Fitting a minibinder to a strand of S-adenosylmethionine decarboxylase proenzyme

The surface that this minibinder covered on its target, S-adenosylmethionine decarboxylase proenzyme, centred on a beta strand with a methionine-rich middle and charged ends. A neighbouring helix and nearby loops completed the site.

Target sequence: MKTGVGLGRHLVVEMYDCDIKVLDSINLIRQALLEAARAANSTVLGDYFHKFYPQGVTGVVVVAESHLSIHTWPEYGFAAVDIFTCGEHTEPWRALEVLKKTLKPRRMMVMEMKRGLYEVISKSEEVSQRDELKSGI

Starting binder, 88 residues: SPDFEMTVIRLEPTKKGTVTIITTYDDDKNNGRPSKITVIAPNGNTATKEGLPESDDTDEVIDELVDGLNLDDPDEIAEIKEYLRSLQ

Predicted starting complex, target first:
Amino acid sequence: MKTGVGLGRHLVVEMYDCDIKVLDSINLIRQALLEAARAANSTVLGDYFHKFYPQGVTGVVVVAESHLSIHTWPEYGFAAVDIFTCGEHTEPWRALEVLKKTLKPRRMMVMEMKRGLYEVISKSEEVSQRDELKSGI
Amino acid sequence: SPDFEMTVIRLEPTKKGTVTIITTYDDDKNNGRPSKITVIAPNGNTATKEGLPESDDTDEVIDELVDGLNLDDPDEIAEIKEYLRSLQ
Repeated sequence: MKTGVGLGRHLVVEMYDCDIKVLDSINLIRQALLEAARAANSTVLGDYFHKFYPQGVTGVVVVAESHLSIHTWPEYGFAAVDIFTCGEHTEPWRALEVLKKTLKPRRMMVMEMKRGLYEVISKSEEVSQRDELKSGI
Repeated sequence: SPDFEMTVIRLEPTKKGTVTIITTYDDDKNNGRPSKITVIAPNGNTATKEGLPESDDTDEVIDELVDGLNLDDPDEIAEIKEYLRSLQ
């Protein structure tokens, strides 16, 4: 098993100086996040979005492969984004490109983390087998 | 200044801990290649390379970065080099 391989990839994204009108539109934000989920080759299970007063949107798209989420601050021109997808078939960076095209940030910061590293979680399987034997009273 | 800038932070596991790889991209320069790469080894040692406008020899850039980390463990060095190669 190759080091650095895991169940999924998680992009934690800061989007700066975005299009303010888009950040405050629950309909455009919902459409963008759903399109991003499709672009990532993920399967949409559901979504929930909330519009704040006086401004801002938060929401999540649940996919079979994990989730995408967003929270916007139109007053700062800022959006915080999570793109977490599992499975080799998913393409989380394509989801990011969709959101970049829609929100039009002038600057981004992206942190990518691999989640569920096989090197680590395989050791948990060994512990579980040992615990199963111990509990055989 | 560029019309767009992106900084990417990658947290990659090694046997010695987490290596942090930070790349900066300008859409006006380097034809999609990073303009800056910083590597922070698990022990905190850090190396940076800037001005990568025309490097077709990725291995030379990687070797210079990892040499700058002053690491002793060949397995750790190889893991970090592999992550740097995957940035393409």

All structures and binding effects described here were predicted by computation, and none was measured.

The binder's first strand paired with the target strand, with backbone hydrogen bonds joining binder E5, T7, I9 and L11 to target R106, M108, V110 and E112. Binder F4, M6, V8, I9, L11 and P13 packed against the target, while binder R10 and E12 formed salt bridges with target E112 and K114, respectively. Each variant was made from the parent sequence, meaning the best design so far, and compared with it. All mutations were in the binder.

1. The predicted binding verdict for F4R was no change. In the loop before the binder's first strand, F4 had rested against target K100, R106 and M108. Arginine only grazed target K100, K104, P105 and R106, which suggested that the aromatic packing was dispensable. The parent kept F4.

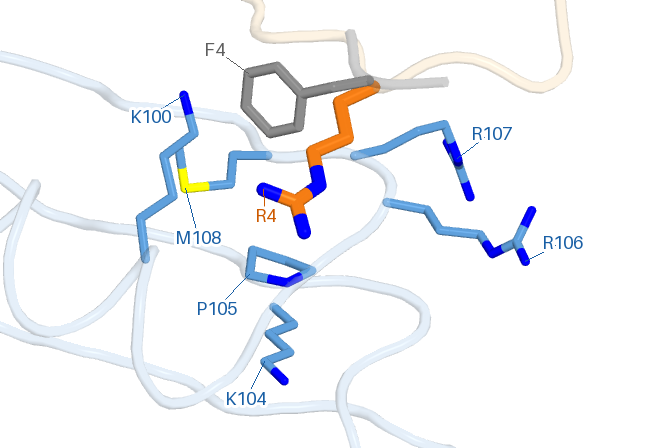
F4R beside target K100, K104, P105, R106, R107 and M108, with the old side chain in gray, the new one in orange and target residues in blue. In every panel, a dashed line is a polar contact in that particular model; a bond that most other predictions lack is treated as absent in the text.

2. In the D3Y variant, the binder's modelled hold on the target was far weaker. Binder loop residue D3 had made only light contact with target R106, and with tyrosine there the binder could not be placed reliably. Losing a negative charge near a basic patch, or adding a bulky ring, may have been responsible. D3 was retained.

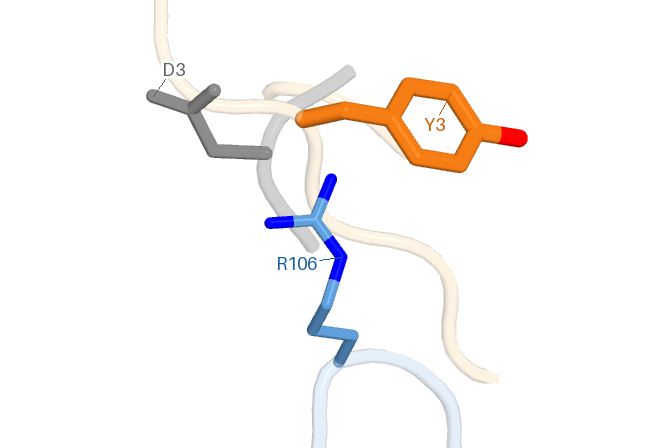
D3Y near target R106, with the variant laid onto the earlier design's pose.

3. The E82F variant was predicted to bind about as well as the parent. Position 82 lay in the binder's second helix, where neither glutamate nor phenylalanine made lasting contact with the target. The ring apparently found nothing to pack against, and it was not adopted.

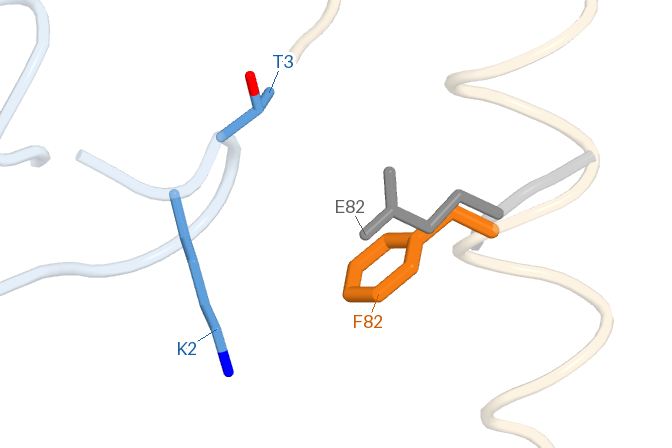
E82F with target K2 and T3.

4. The Y83L variant was no different from the parent in computed binding. Y83, in the binder's second helix, had brushed target T3, G4 and K114, whereas leucine had no consistent contact. Elsewhere, binder D28 gained a salt bridge with target K100. These changes may have been minor or may have cancelled out, and Y83 stayed.

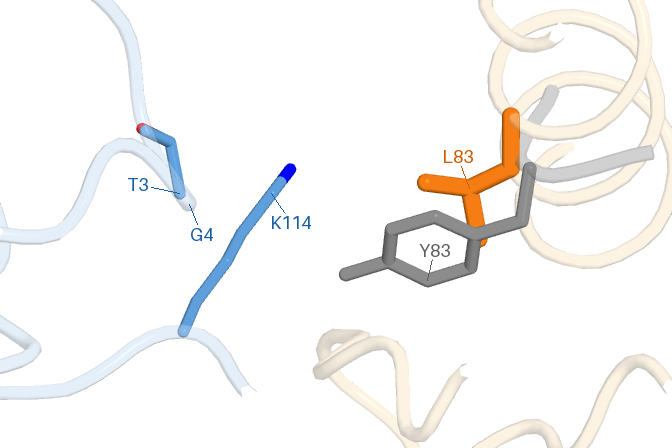
Y83L with target T3, G4 and K114.

5. As a result of E82S, predicted affinity was neither gained nor lost. Serine, like glutamate, did not engage the target from this helix position. Acidic, aromatic and small polar side chains had now fared alike there, as might be expected outside the interface. The parent sequence was unchanged.

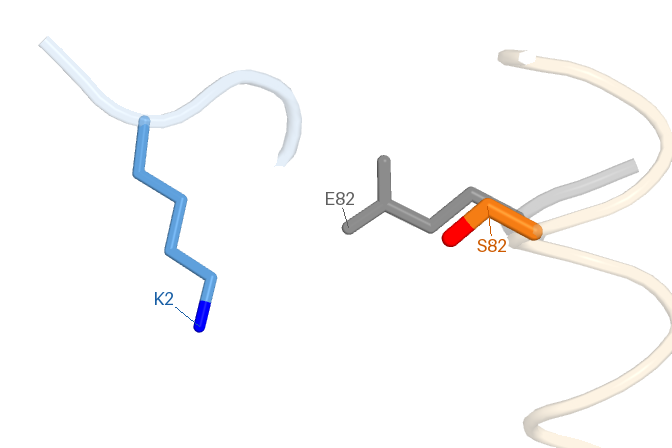
E82S with target K2.

6. For F4D, the computed verdict was that binding held steady. The binder loop gave up its packing against target K100, R106 and M108 for glancing contact with target P105 and R106. An acid might seem suited to this basic patch, but neither charge at position 4 had brought a benefit. F4 remained.

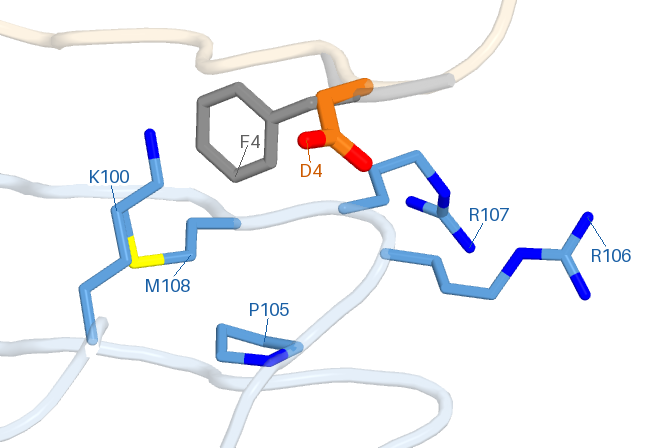
F4D among target K100, P105, R106, R107 and M108.

7. With M6Q, the binder's predicted hold was unchanged. M6, in the binder's first strand, had lain against target M108 and V110, and glutamine kept only the M108 contact. Being flexible and similar in length, glutamine was plausibly an adequate substitute despite its polar tip. It was not carried forward.

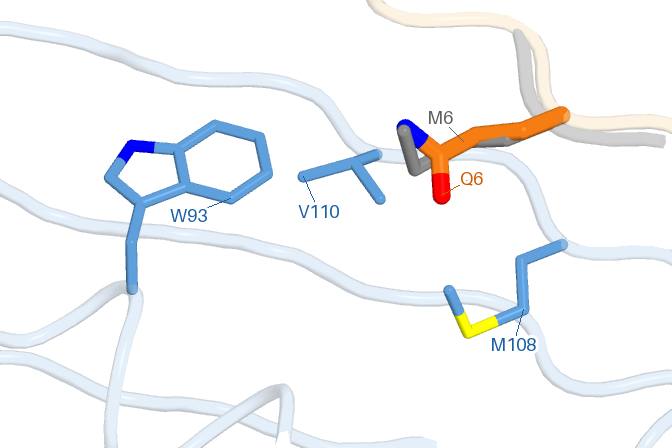
M6Q with target W93, M108 and V110.

8. The F4Y variant was expected to bind about as well as the parent. Tyrosine preserved the loop's packing against target K100 and R106 but lost that against target M108. Together with the charged substitutions, this pointed to a permissive position, and the parent again kept phenylalanine.

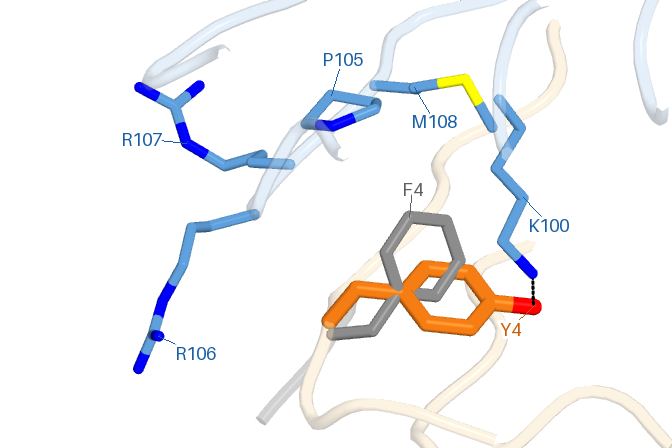
F4Y among target K100, P105, R106, R107 and M108.

9. The T46V variant matched the parent in modelled binding. This mutation in the binder's fourth strand exchanged a hydroxyl for a methyl group while preserving the branched shape. Neither residue had a stable contact with the target, and T46 was left in place.

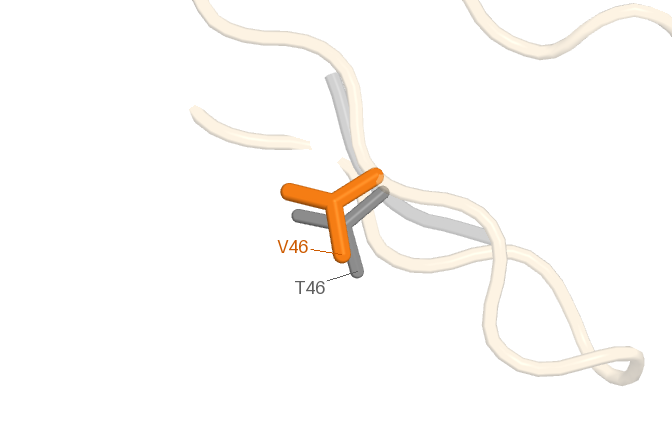
T46V, with no target residue close enough to be drawn.

10. As a result of S86E, predicted affinity was gained. Neither serine nor glutamate at this site in the binder's second helix made persistent contact with the target, so the contacts did not explain the gain. Glutamate generally favors helices more than serine does, and distant attraction to the target's basic residues was another possibility. S86E entered the parent sequence.

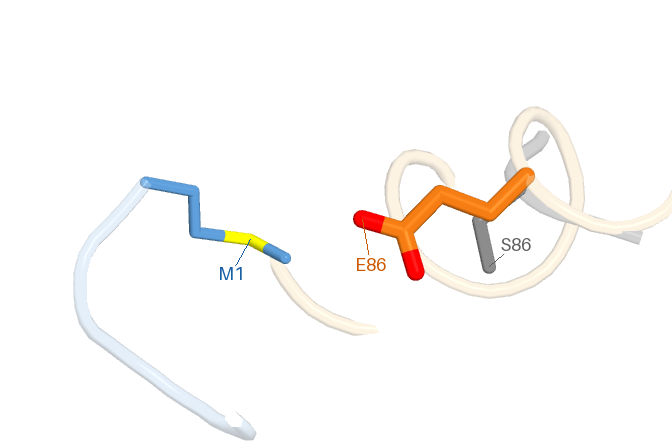
S86E with target M1.

11. The predicted verdict on L11F was that binding worsened. In this parent, binder strand residue L11 only skimmed target M111 and E112. With phenylalanine the binder shifted, so that position 11 packed against target M108 and formed a backbone hydrogen bond with it. Binder F4 lost its packing with target R106, as did binder M6 with target V110. The larger ring may have fitted the original strand alignment poorly, and it was discarded.

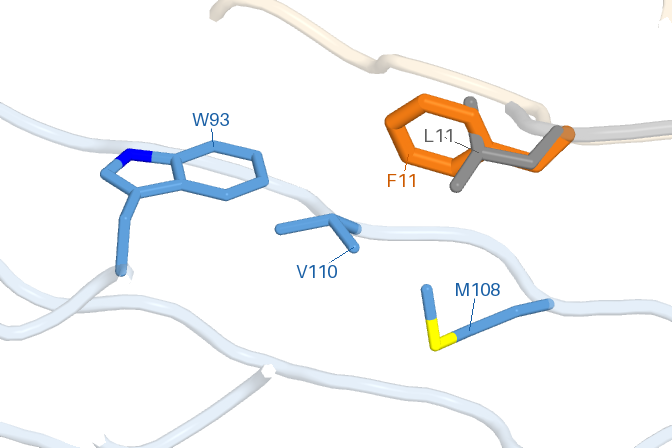
L11F with target W93, M108 and V110, the old binder being laid onto the new pose.

12. In the T7I variant, the binder's computed hold on the target was stronger. Isoleucine made the same backbone hydrogen bonds to target M108 and V110 as threonine had, so no new contact accounted for the result. Both residues are beta-branched and suit a strand, but the less polar one may have been a better neighbour for the target's methionine-rich stretch. T7I joined S86E in the parent.

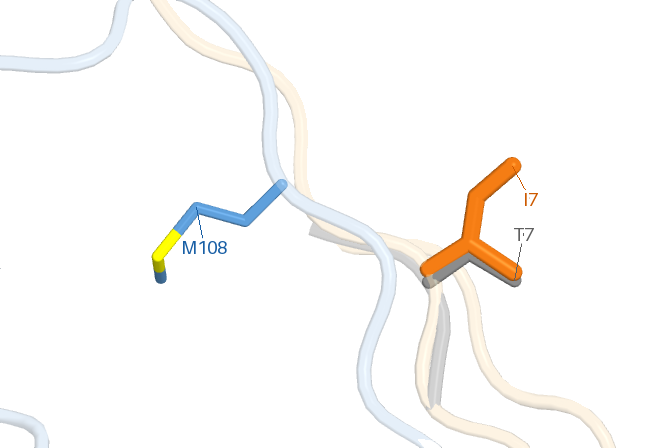
T7I beside target M108.

13. The D3E variant bound about as well as the parent in the prediction. Both acids sat at the fringe of the interface, just reaching target R106 from the binder's loop. The contrast with tyrosine was consistent with a preference for negative charge, although it could equally have reflected intolerance of a ring. D3 stayed.

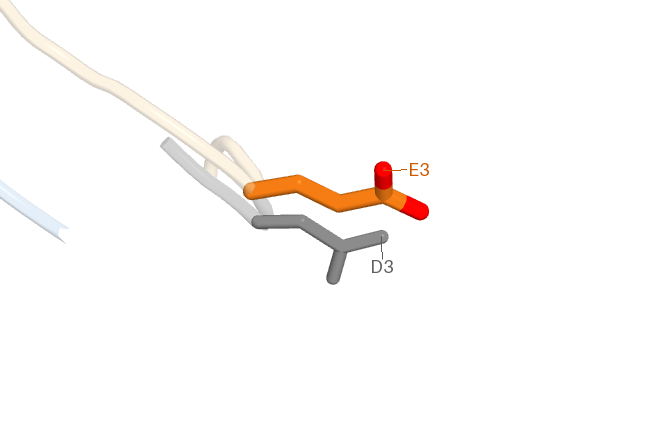
D3E, with no target residue near enough to be shown.

14. The T23S variant was predicted to be neither a stronger nor a weaker binder than the parent. It removed a methyl group from the binder's second strand, at a site without sustained target contact before or after. The mutation was not kept.

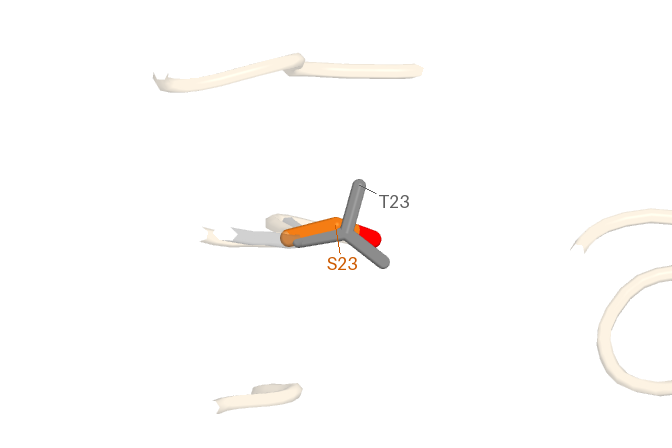
T23S, with no target residue within drawing distance.

15. P2N left computed affinity where it was. Asparagine allows more backbone freedom than proline, but neither residue engaged the target from the binder's N-terminal loop. The parent retained P2.

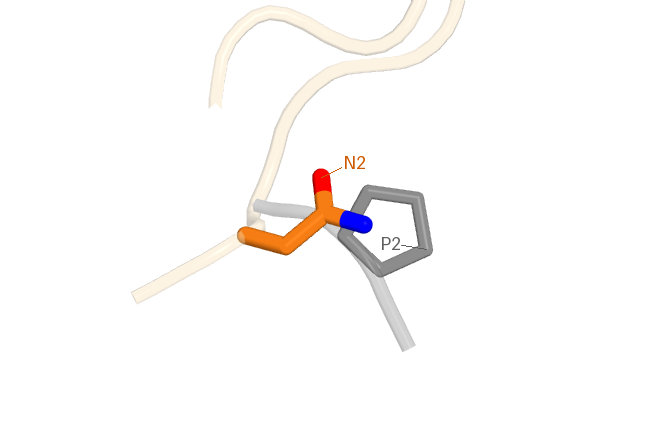
P2N, with no target residue close enough to appear.

16. For R10D, the modelled verdict was weaker binding. R10, in the binder's first strand, had formed a salt bridge with target E112, and aspartate instead put a negative charge close to that glutamate. Turning attraction into repulsion was the likely cause, although this variant could not separate the cost of the lost bridge from that of the like charges. R10 was kept.

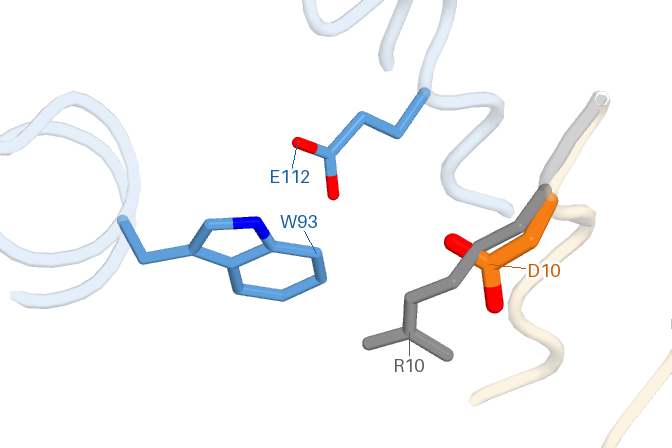
R10D with target W93 and E112.

17. In the L11P variant, the binder's predicted hold was stronger. In the current parent, binder L11 packed against target M111 and shared a backbone hydrogen bond with target E112. Proline, which has no amide hydrogen to donate, met both only lightly. Elsewhere, however, binder M6 gained packing with target W93, binder V8 gained packing with target V110, and binder E86 formed a salt bridge with target K114. Proline's constrained backbone may have let the rest of the binder settle more closely, outweighing the local loss. L11P was carried forward with T7I/S86E.

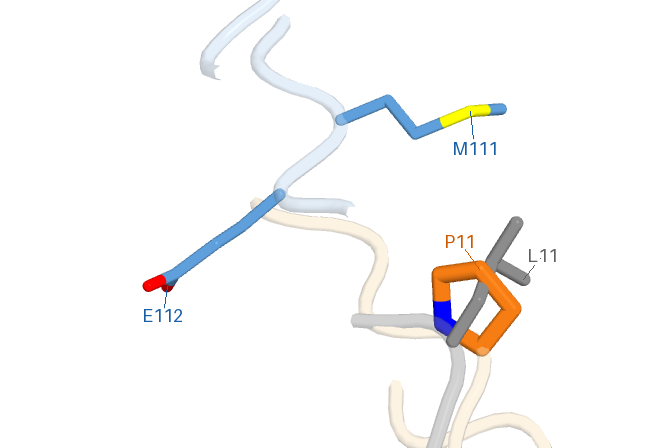
L11P beside target M111 and E112.

18. The E12D variant was predicted to bind far worse. Binder strand residue E12 had both packed against target K114 and formed a salt bridge with it, and the shorter aspartate kept only the bridge. Binder V8 lost its packing with target V110, and binder Y83 lost a hydrogen bond to the backbone of target G4. Binder E86 traded its bridge with target K114 for one with target R9 and came near the like charge of target E112, against which binder R10 now packed. Glutamate's extra reach therefore seemed to support the wider interface, and E12 was retained.

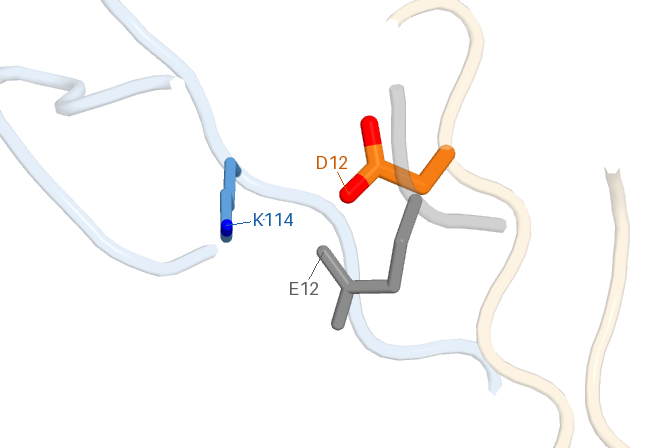
E12D beside target K114.

19. As a result of M6W, a great deal of predicted affinity was lost. Binder M6 had nestled against target W93, M108 and V110, whereas tryptophan packed only against M108. The hydrogen bond from binder Y83 to the backbone of target G4 also disappeared. Since glutamine had been tolerated in an earlier parent, the bulk and rigidity of the ring were more plausible causes than reduced contact alone. The parent kept M6.

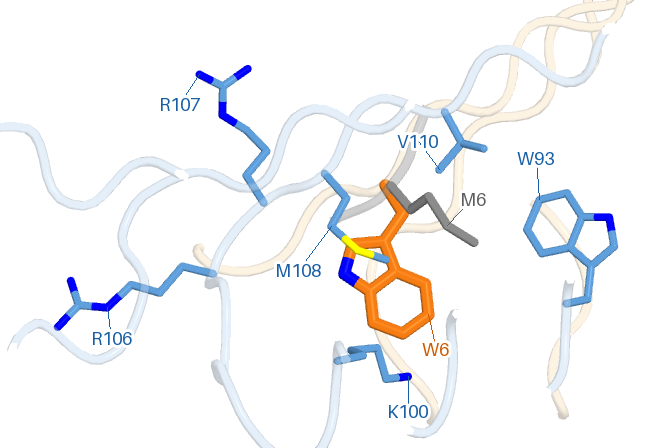
M6W among target W93, K100, R106, R107, M108 and V110.

The best design overall was T7I/L11P/S86E. It was predicted to bind far better than the starting binder, and its interface was modelled with confidence.

Final sequence: SPDFEMIVIRPEPTKKGTVTIITTYDDDKNNGRPSKITVIAPNGNTATKEGLPESDDTDEVIDELVDGLNLDDPDEIAEIKEYLRELQ

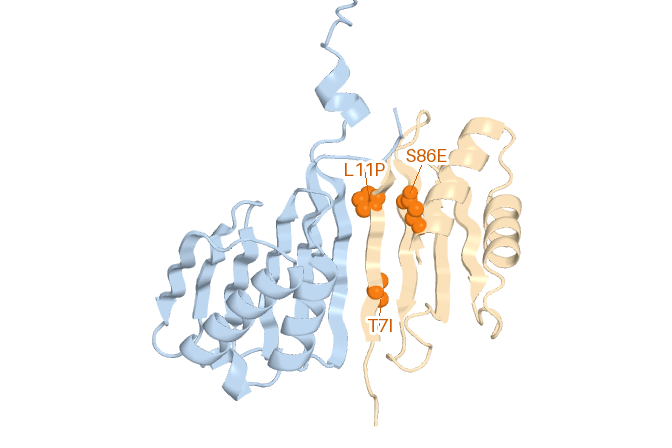
The whole final complex, with the target in pale blue, the binder in pale orange and the side chains of T7I/L11P/S86E as orange spheres.

Taken together, the predictions favored a binder strand paired with the target's, with backbone hydrogen bonds from binder E5, I7 and I9 to target R106, M108, V110 and E112. Its middle was nonpolar: binder M6 and V8 covered target W93 and V110, and binder I9 met target M109. Around the edges, binder P13 packed against target G4 and L117, while binder D28, E79 and Y83 made polar contacts with target K100, T3 and G4, respectively. Several of these positions were never mutated, so their side-chain preferences remained untested.

Among the binder positions that were varied, the predictions favored a slender, flexible side chain at 6, isoleucine over threonine at 7, and proline over leucine at 11. They also favored complementary charges, with arginine at 10 facing target E112 and glutamates at 12 and 86 facing target K114. Either acid served at binder position 3, and positions 2, 4, 23, 46, 82 and 83 tolerated the substitutions tried, although Y83 was tested before its hydrogen bond appeared. The changes to avoid, by these predictions, were the bulky aromatics tried at 3, 6 and 11, a negative charge at 10, and a shortened acid at 12.